An arginine sat among the leucines of the target's helical binding site, offering both a charged tip for hydrogen bonds and a long stem to pack against. The target was the FlgN protein from Planctomycetota, possibly a single domain of it.

Target sequence: MTATLNRVAPQGSAAELVMLLEQQRATYRRLRQLAERQRVLVVQDDMQPLLALLGERQALVDALMRVHGQLAPYRANWPATMQGLDEPTRKRVTEMLEEANEALGGILQGDTRDSATLTTRRQETSERITTLGQIARATAAYAAAPAGSAAPGRFGTDASA

Starting minibinder, 63 residues: MEELLEAFRELLRQAEETDDPDTRRFILQQMIFIAFQAGFYGPAEDTEELAEALERFEERRRR

In silico complex, binder last:
């Protein structure tokens, strides 16, 4: 009896679903704004603001994970969930899911581009550091003994122990 | 769905190859976005592919 009632008139369930999807949409809007800022910061090669932005992204990802958890009961029985909606609400839900998919696609596409830029710059920096390290080792070997590769201290780990 | 799994798999390779924890965090966020697409895009009826993607993600993370 109770389960049948939930199927026939889930007015509160439909309102909750729409509210959760609206929260999802608002969070994707914020993520898209961060994606534009991320692009600028990546071009400027400015690591401290970029790290701060990744923290902001993480907070929004955490919010999406919570909303996704609240959507899980609806998703677990999606055909029944959709059958319980009237046509205007079903159309609205479909539109919000399409918007979410488009937003995610755009964010991922931008992330692919930004990752490639960061990788290229790290390779260029690593080549310079490797060259300087080779010069420094050659210089040290010329002036002194070449065996300076002992395990360096981490957090003051003491070799006397 | 197959394109999502391929992208997810490539991101896993990149996350394993990087020593930079900030880059790894960025890649993990992208993998979560792909999981969101796969998980909600339509698949209450197609949960096997989601479960496989999440299992592969979890196995790589436990290393």
């Amino acid at each position: 009896m109770t389960a049948t009632l939930n199927r026939v008139a889930p007015q509160g369930s439909a309102a909750e679903l729409v509210m959760l999807l609206e929260q999802q949409r608002a969070t994707y809007r914020r993520l898209r704004q961060l994606a534009e800022r991320q692009r600028v910061l990546v071009v400027q090669d400015d690591m401290q603001p970029l790290l701060a932005l990744l923290g902001e992204r993480q907070a929004l990802v955490d919010a999406l994970m919570r909303v996704h958890g609240q959507l899980a009961p609806y998703r677990a029985n999606w055909p029944a969930t959709m059958q319980g909606l009237d046509e205007p609400t079903r159309k609205r839900v479909t539109e919000m899911l399409e918007e979410a998919n488009e937003a995610l696609g755009g964010i991922l596409q931008g992330d692919t581009r930004d990752s490639a830029t960061l990788t290229t710059r790290r390779q260029e920096t690593s080549e310079r550091i490797t060259t300087l390290g080779q010069i420094a080792r050659a210089t040290a070997a010329y002036a002194a003994a070449p065996a300076g590769s002992a395990a360096p201290g981490r957090f003051g780990t003491d070799a006397s122990a | 769905m197959e394109e999502l799994l391929e992208a997810f798999r490539e991101l896993l390779r990149q996350a394993e190859e990087t020593d930079d924890p900030d880059t790894r965090r960025f890649i993990l966020q992208q993998m979560i976005f792909i999981a969101f697409q796969a998980g909600f895009y339509g698949p209450a009826e197609d949960t096997e592919e989601l479960a496989e993607a999440l299992e592969r993600f979890e196995e790589r993370r436990r290393r």

Structures and outcomes were computed, not measured, with each effect judged by comparing predicted interfaces. Every replacement was made in the binder, and each variant was built on and compared with the current lead, initially the starting design.

The first variant, p.Ile34Met, changed a helix 2 residue that rested on target Leu108. Predicted binding went down. The variant could not be placed with confidence, so any advantage of a rigid, branched isoleucine over flexible methionine remained conjecture.

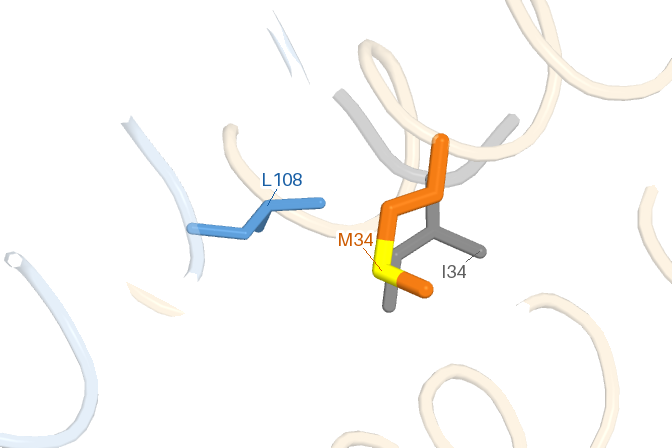
Replacement p.Ile34Met overlaid on the earlier pose near target Leu108, with the old side chain gray, the new one orange and target residues blue. These views use one predicted model apiece and draw its polar contacts as dashes; the text goes by what most predictions agree on, which may be fewer bonds.

Variant p.Asp20Ser altered a loop residue with no consistent target contact. Expected affinity was left about as it was. The binder shifted, but serine found no steady partner either, and the starting design was kept.

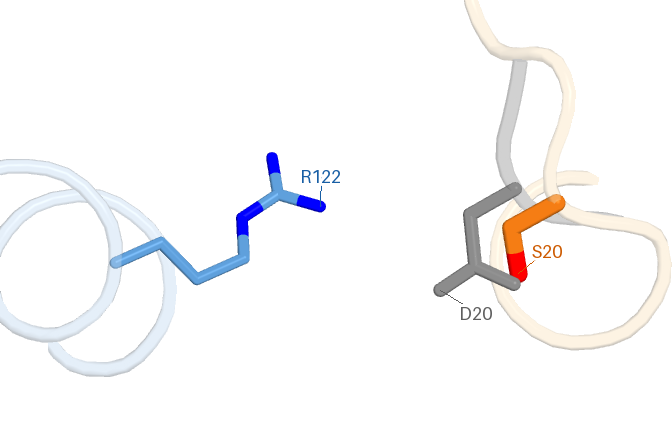
Replacement p.Asp20Ser, shown with target Arg122.

In p.Gln37Asn, the original helix 2 glutamine hydrogen-bonded to target Asn101 and lay against Leu104. The predicted effect on affinity was detrimental. No reliable pose emerged. Asparagine keeps the amide but is one carbon shorter, so it may have lacked the reach.

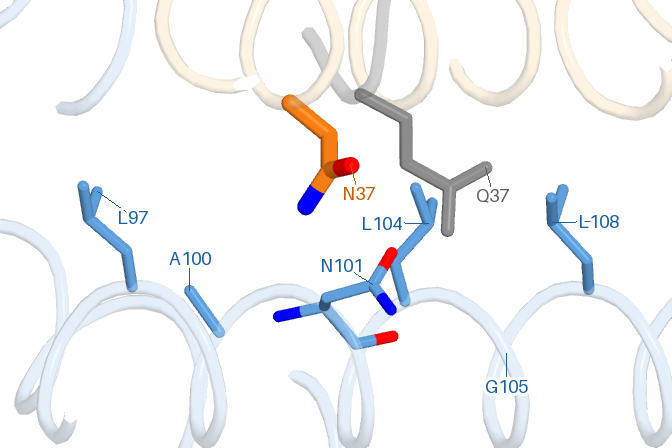
Replacement p.Gln37Asn near target Asn101 and Leu104.

Next, p.Phe36Leu replaced a helix 2 ring that lay against target Leu64, Met65 and His68. Modelled binding went up. The binder shifted, with leucine touching target Leu64 and His68; a smaller hydrophobic side chain may have let the helix settle better. This became the current lead.

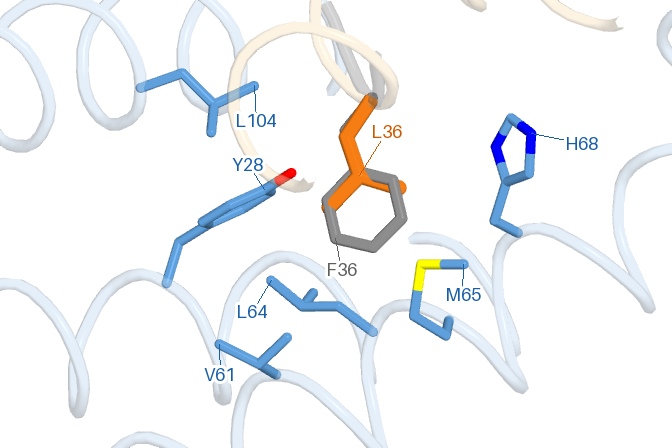
Replacement p.Phe36Leu among target Leu64, Met65 and His68.

Variant p.Phe26Ile removed another helix 2 ring, this one spanning target Gln38, Leu54, Arg57, Asp111, Asp114, Ser115 and Leu118. It weakened predicted affinity. The binder's placement became uncertain, perhaps because in this background nothing made up for the ring's broad coverage.

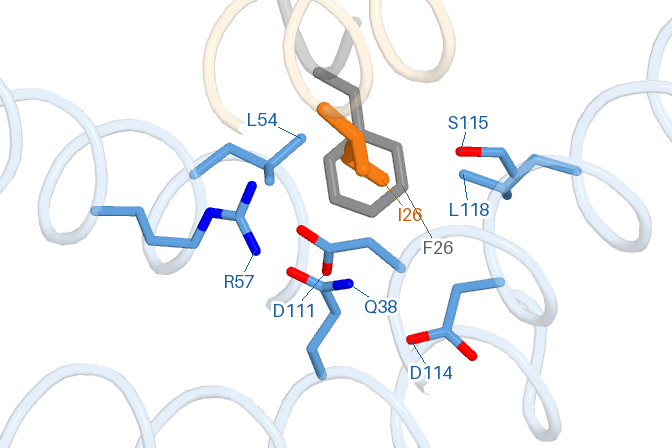
Replacement p.Phe26Ile near target Gln38, Leu54, Arg57 and Asp111.

For p.Asp19Thr/p.Arg25Trp/p.Gln37Glu, the loop aspartate had grazed target Arg122, the arginine had touched target Leu54 and hydrogen-bonded to the Leu51 backbone, and the glutamine had engaged target Asn101 and Leu104. The computed effect on affinity was strongly detrimental. No dependable pose remained. A bulky indole at binder position 25 or a lost hydrogen-bond donor at 37 could have contributed, but neither was isolated.

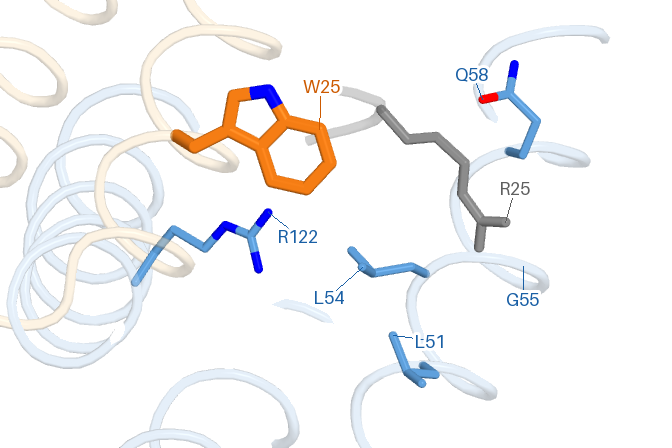
Replacement p.Arg25Trp overlaid on the earlier pose near target Leu51, Leu54 and Gln58.

Variant p.Asp22Val/p.Thr23Val/p.Phe26Ile changed the start of helix 2, where aspartate touched target Leu51, threonine had no steady partner and phenylalanine covered the patch around target Leu54 and Asp111. Predicted binding rose. Binder Val22 met target Leu50 and Leu51, Val23 met target Ser115 and Leu118, and Ile26 retained target Leu54 and Asp111. Binder Gln30 gained hydrogen bonds to target Thr112 and the Leu108 backbone. Since p.Phe26Ile had fared worse alone, the valines probably supplied compensating nonpolar packing. All three replacements were carried forward.

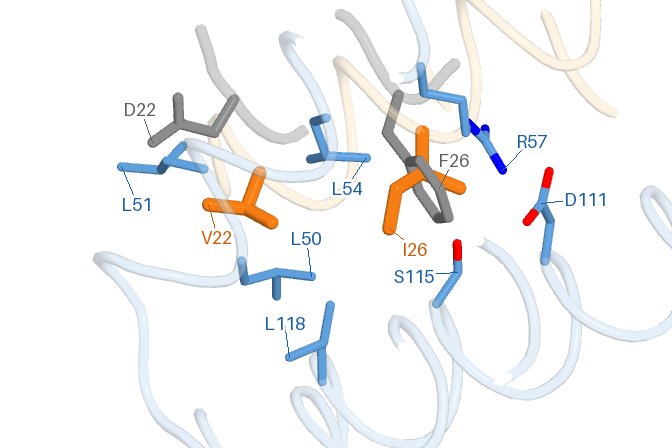
Replacements p.Asp22Val/p.Phe26Ile near target Leu50, Leu51, Leu54 and Asp111.

In p.Ile32Val/p.Leu36Met/p.Arg63Gln, the isoleucine had contacted target Val61 and Met65, the leucine target Leu64, Met65 and His68, and the terminal arginine nothing consistently. The combination lowered expected affinity. Each new residue kept the same partners, so the contacts did not explain the decline.

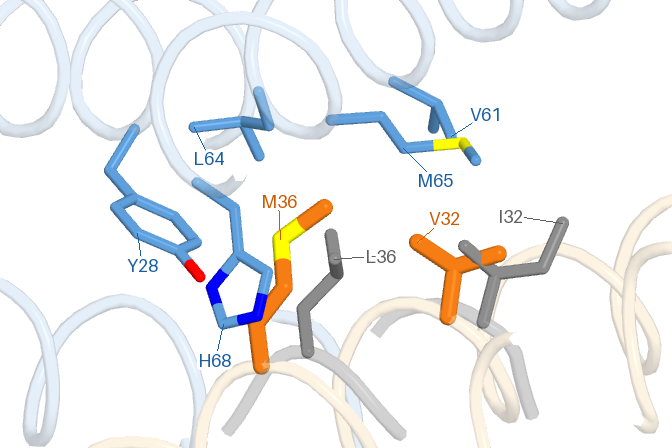
Replacements p.Ile32Val/p.Leu36Met beside target Val61, Leu64, Met65 and His68.

Variant p.Ile26Tyr/p.Ile32Tyr/p.Gly39Glu enlarged three helix 2 residues. Binder Ile26 had touched target Leu54 and Asp111, Ile32 target Val61 and Met65, and the Gly39 backbone had hydrogen-bonded to target Arg75. The effect on modelled affinity was unfavorable. Binder Tyr26 did hydrogen-bond to target Gln38 and Asp111, and Glu39 formed a salt bridge with target Arg75. However, binder Tyr32 lost target Val61, Val22 lost target Leu50 and Gln30 lost target Leu108. The new polar bonds apparently did not repay the disturbed packing.

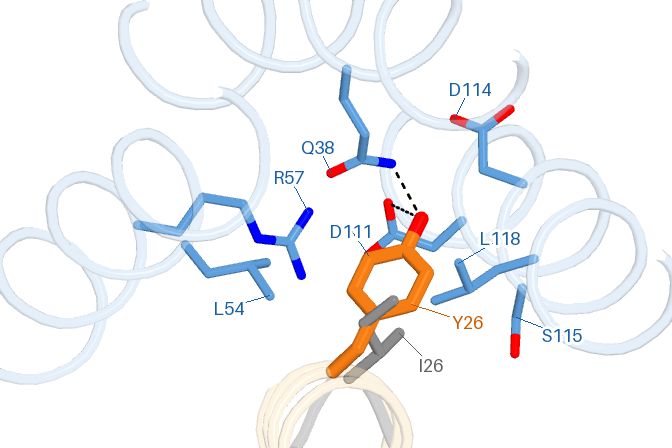
Replacement p.Ile26Tyr near target Gln38, Arg57 and Asp111.

Before p.Arg25His/p.Gly39Leu/p.Phe40Gln, the arginine lay on target Leu54, the glycine backbone bonded to target Arg75, and the phenylalanine nestled among target Leu71, Arg75, Trp78 and Leu97. Predicted binding fell sharply. Histidine kept its contact, but binder Leu39 lost the backbone bond and only brushed target His68 and Arg75, while Gln40 retained just target Leu97. Taking a ring out of a largely hydrophobic pocket was a plausible cause, though not separable from the other replacements.

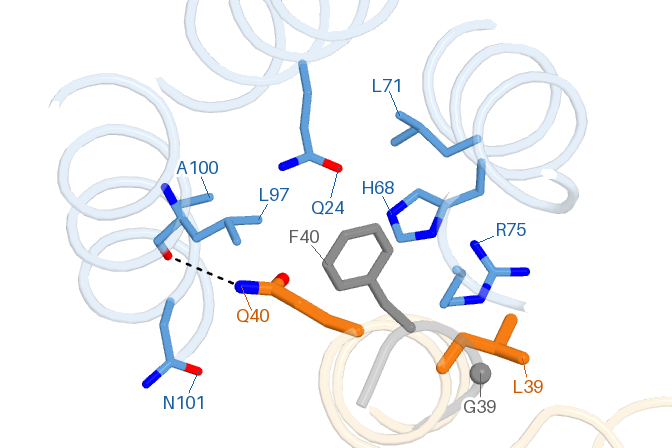
Replacements p.Gly39Leu/p.Phe40Gln near target His68, Leu71, Arg75 and Leu97.

Variant p.Pro21Ala/p.Val23Ala/p.Ile27Val trimmed a proline that skimmed target Arg122, a valine on target Ser115 and Leu118, and an isoleucine just reaching target Ser115. It reduced computed affinity. Binder Ala23 and Val27 kept those partners, but Ala21 had none, and binder Asp20 lost the salt bridge it had by then formed with target Arg122. Less buried surface or a looser adjoining loop may have been responsible.

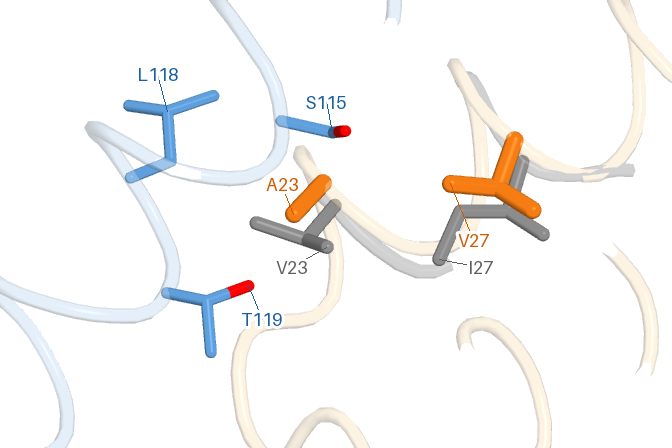
Replacements p.Val23Ala/p.Ile27Val beside target Ser115, Leu118 and Thr119.

In p.Asp20Ser/p.Arg25Leu/p.Phe40Arg, the aspartate had paired with target Arg122, the arginine had touched target Leu54, and the phenylalanine had occupied the pocket by target Trp78. The expected effect on affinity was severely detrimental. There was no trustworthy pose to inspect. Removing the salt bridge and placing a positive charge in a greasy pocket beside target Arg75 were both possible costs.

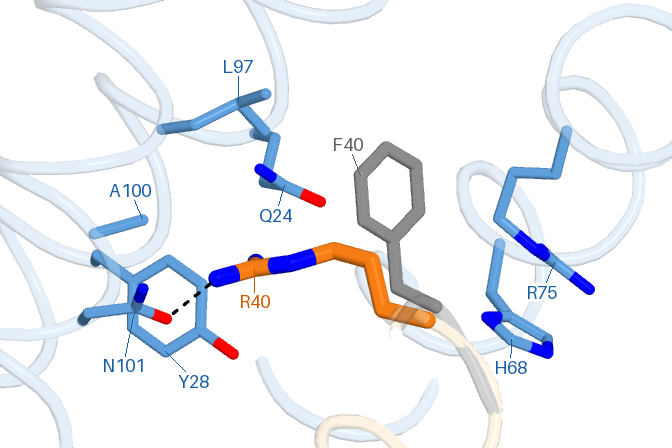
Replacement p.Phe40Arg near target His68, Arg75 and Leu97.

Variant p.Glu10Arg/p.Ile27Leu/p.Phe33Leu changed a helix 1 glutamate with no steady partner, the isoleucine grazing target Ser115, and a central ring against target Leu31, Val61, Leu64, Leu104, Ile107 and Leu108. Modelled binding increased. Binder Leu33 contacted target Tyr28, Val61 and Leu104, while the other two replacements added no partners. The binder's Ile26 backbone gained a hydrogen bond to target Arg57 and Gln29 settled against target Gln58, although contacts with target Leu51 and Thr112 were lost. A smaller central residue may have reseated the helix, but it was not tested alone. The trio entered the current lead.

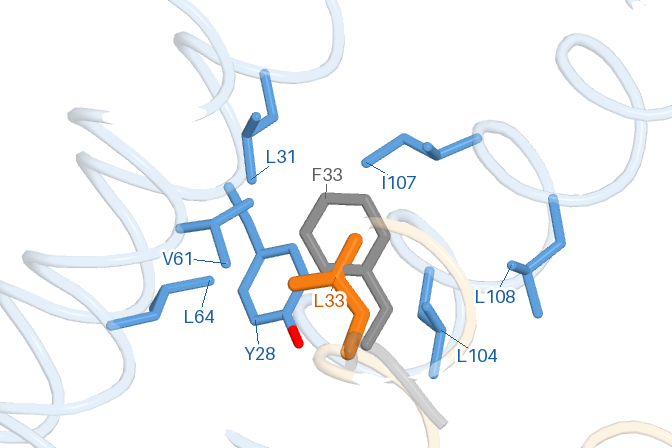
Replacement p.Phe33Leu among target Tyr28, Val61 and Leu104.

Next came p.Gln30Ala, at a helix 2 glutamine that touched target Leu108 and Asp111 and hydrogen-bonded to the Leu108 backbone. It improved predicted affinity. Alanine only skimmed target Arg57, Leu108 and Asp111. Farther along, binder Gln37 gained a hydrogen bond to target His68, while Gly39 lost its bond to target Arg75. Accommodating and desolvating the glutamine may have cost more than its bond returned. Alanine was carried forward.

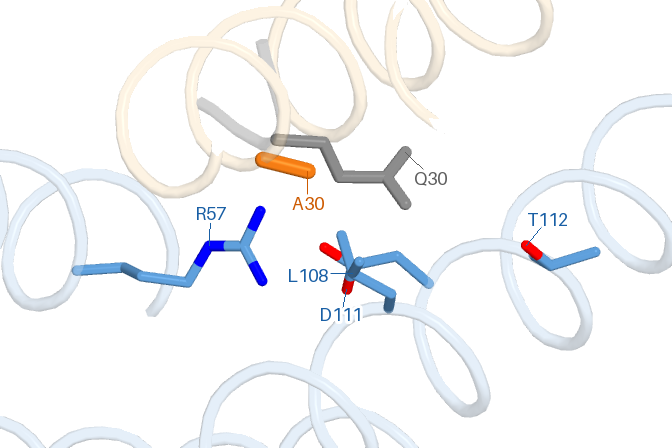
Replacement p.Gln30Ala near target Arg57, Leu108 and Asp111.

Variant p.Arg10Glu/p.Ala30Gln/p.Arg56Glu changed that lightly touching alanine, plus arginines in helices 1 and 3 that lacked steady target contacts. The computed effect on affinity was adverse. Binder Gln30 recovered its bond to the target Leu108 backbone, and the Gly39 and Gly42 backbones bonded to target Arg75. However, binder Leu33 lost target Leu31, and Gln37 lost its hydrogen bond to target Tyr28. This fitted a preference for alanine, although the charge reversals could also have mattered.

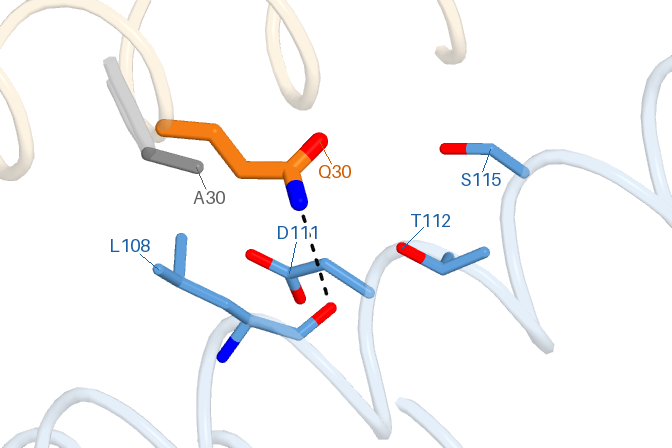
Replacement p.Ala30Gln near target Leu108, Asp111 and Thr112.

In p.Leu36Met/p.Glu58Arg/p.Arg61Phe, the leucine had lain against target Leu64, Met65 and His68, its backbone bonding to target His68 and Arg75; the two helix 3 residues had no regular partners. Predicted binding stayed roughly put. Methionine preserved the packing without those backbone bonds, binder Gln37 lost its bond to target His68, and the helix 3 replacements found no partners. Methionine thus seemed tolerable, hinting that the earlier decline with p.Leu36Met owed more to the accompanying p.Ile32Val. The current lead was retained.

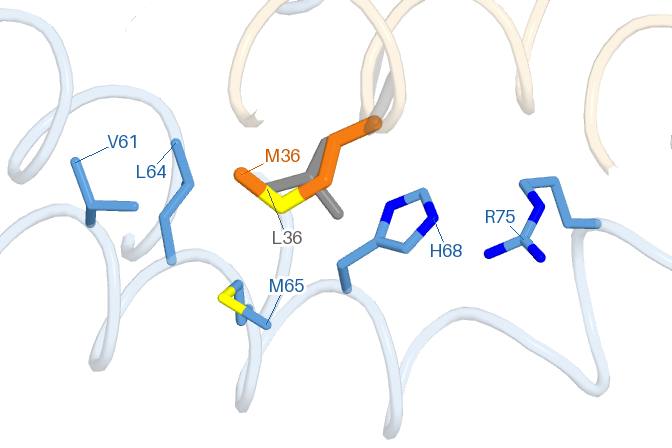
Replacement p.Leu36Met near target Leu64, Met65, His68 and Arg75.

The best design overall carried p.Glu10Arg/p.Asp22Val/p.Thr23Val/p.Phe26Ile/p.Ile27Leu/p.Gln30Ala/p.Phe33Leu/p.Phe36Leu. Its interface was modelled with confidence, and it was predicted to bind far better than the start.

Final sequence: MEELLEAFRRLLRQAEETDDPVVRRILLQAMILIALQAGFYGPAEDTEELAEALERFEERRRR

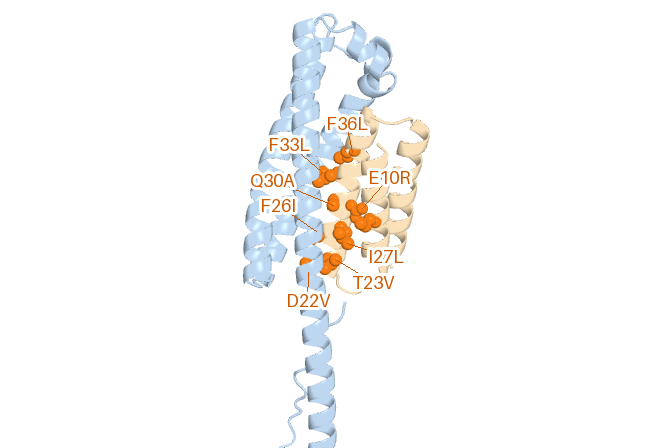
The whole final complex, with the target pale blue, the binder pale orange and side chains differing from the start as orange spheres.

Taken together, the predictions favored an interface carried by binder helix 2, with medium aliphatic side chains along its middle: Ile32, Leu33, Ile34 and Leu36 against target Val61, Leu64, Met65, Leu104 and Leu108. Small alanine suited binder position 30, and Ile26 was favored only in company with Val22 and Val23. At the far end, binder Phe40 filled the pocket of target Leu71, Arg75, Trp78 and Leu97; both variants that made it polar fared far worse, though each carried other replacements.

Around this core, the favored design kept polar groups with enough reach: binder Gln29 bonding to target Arg57 and Gln58, Gln37 to target Tyr28 and His68, and Tyr41 to target Asn101, with the acidic binder loop at 19 and 20 beside target Arg122. The predictions argued against asparagine at binder position 37 and methionine at 34 and, less specifically, against jointly enlarging 26, 32 and 39 or trimming 21, 23 and 27. A well-seated helix appeared to matter more than extra contacts or hydrogen bonds.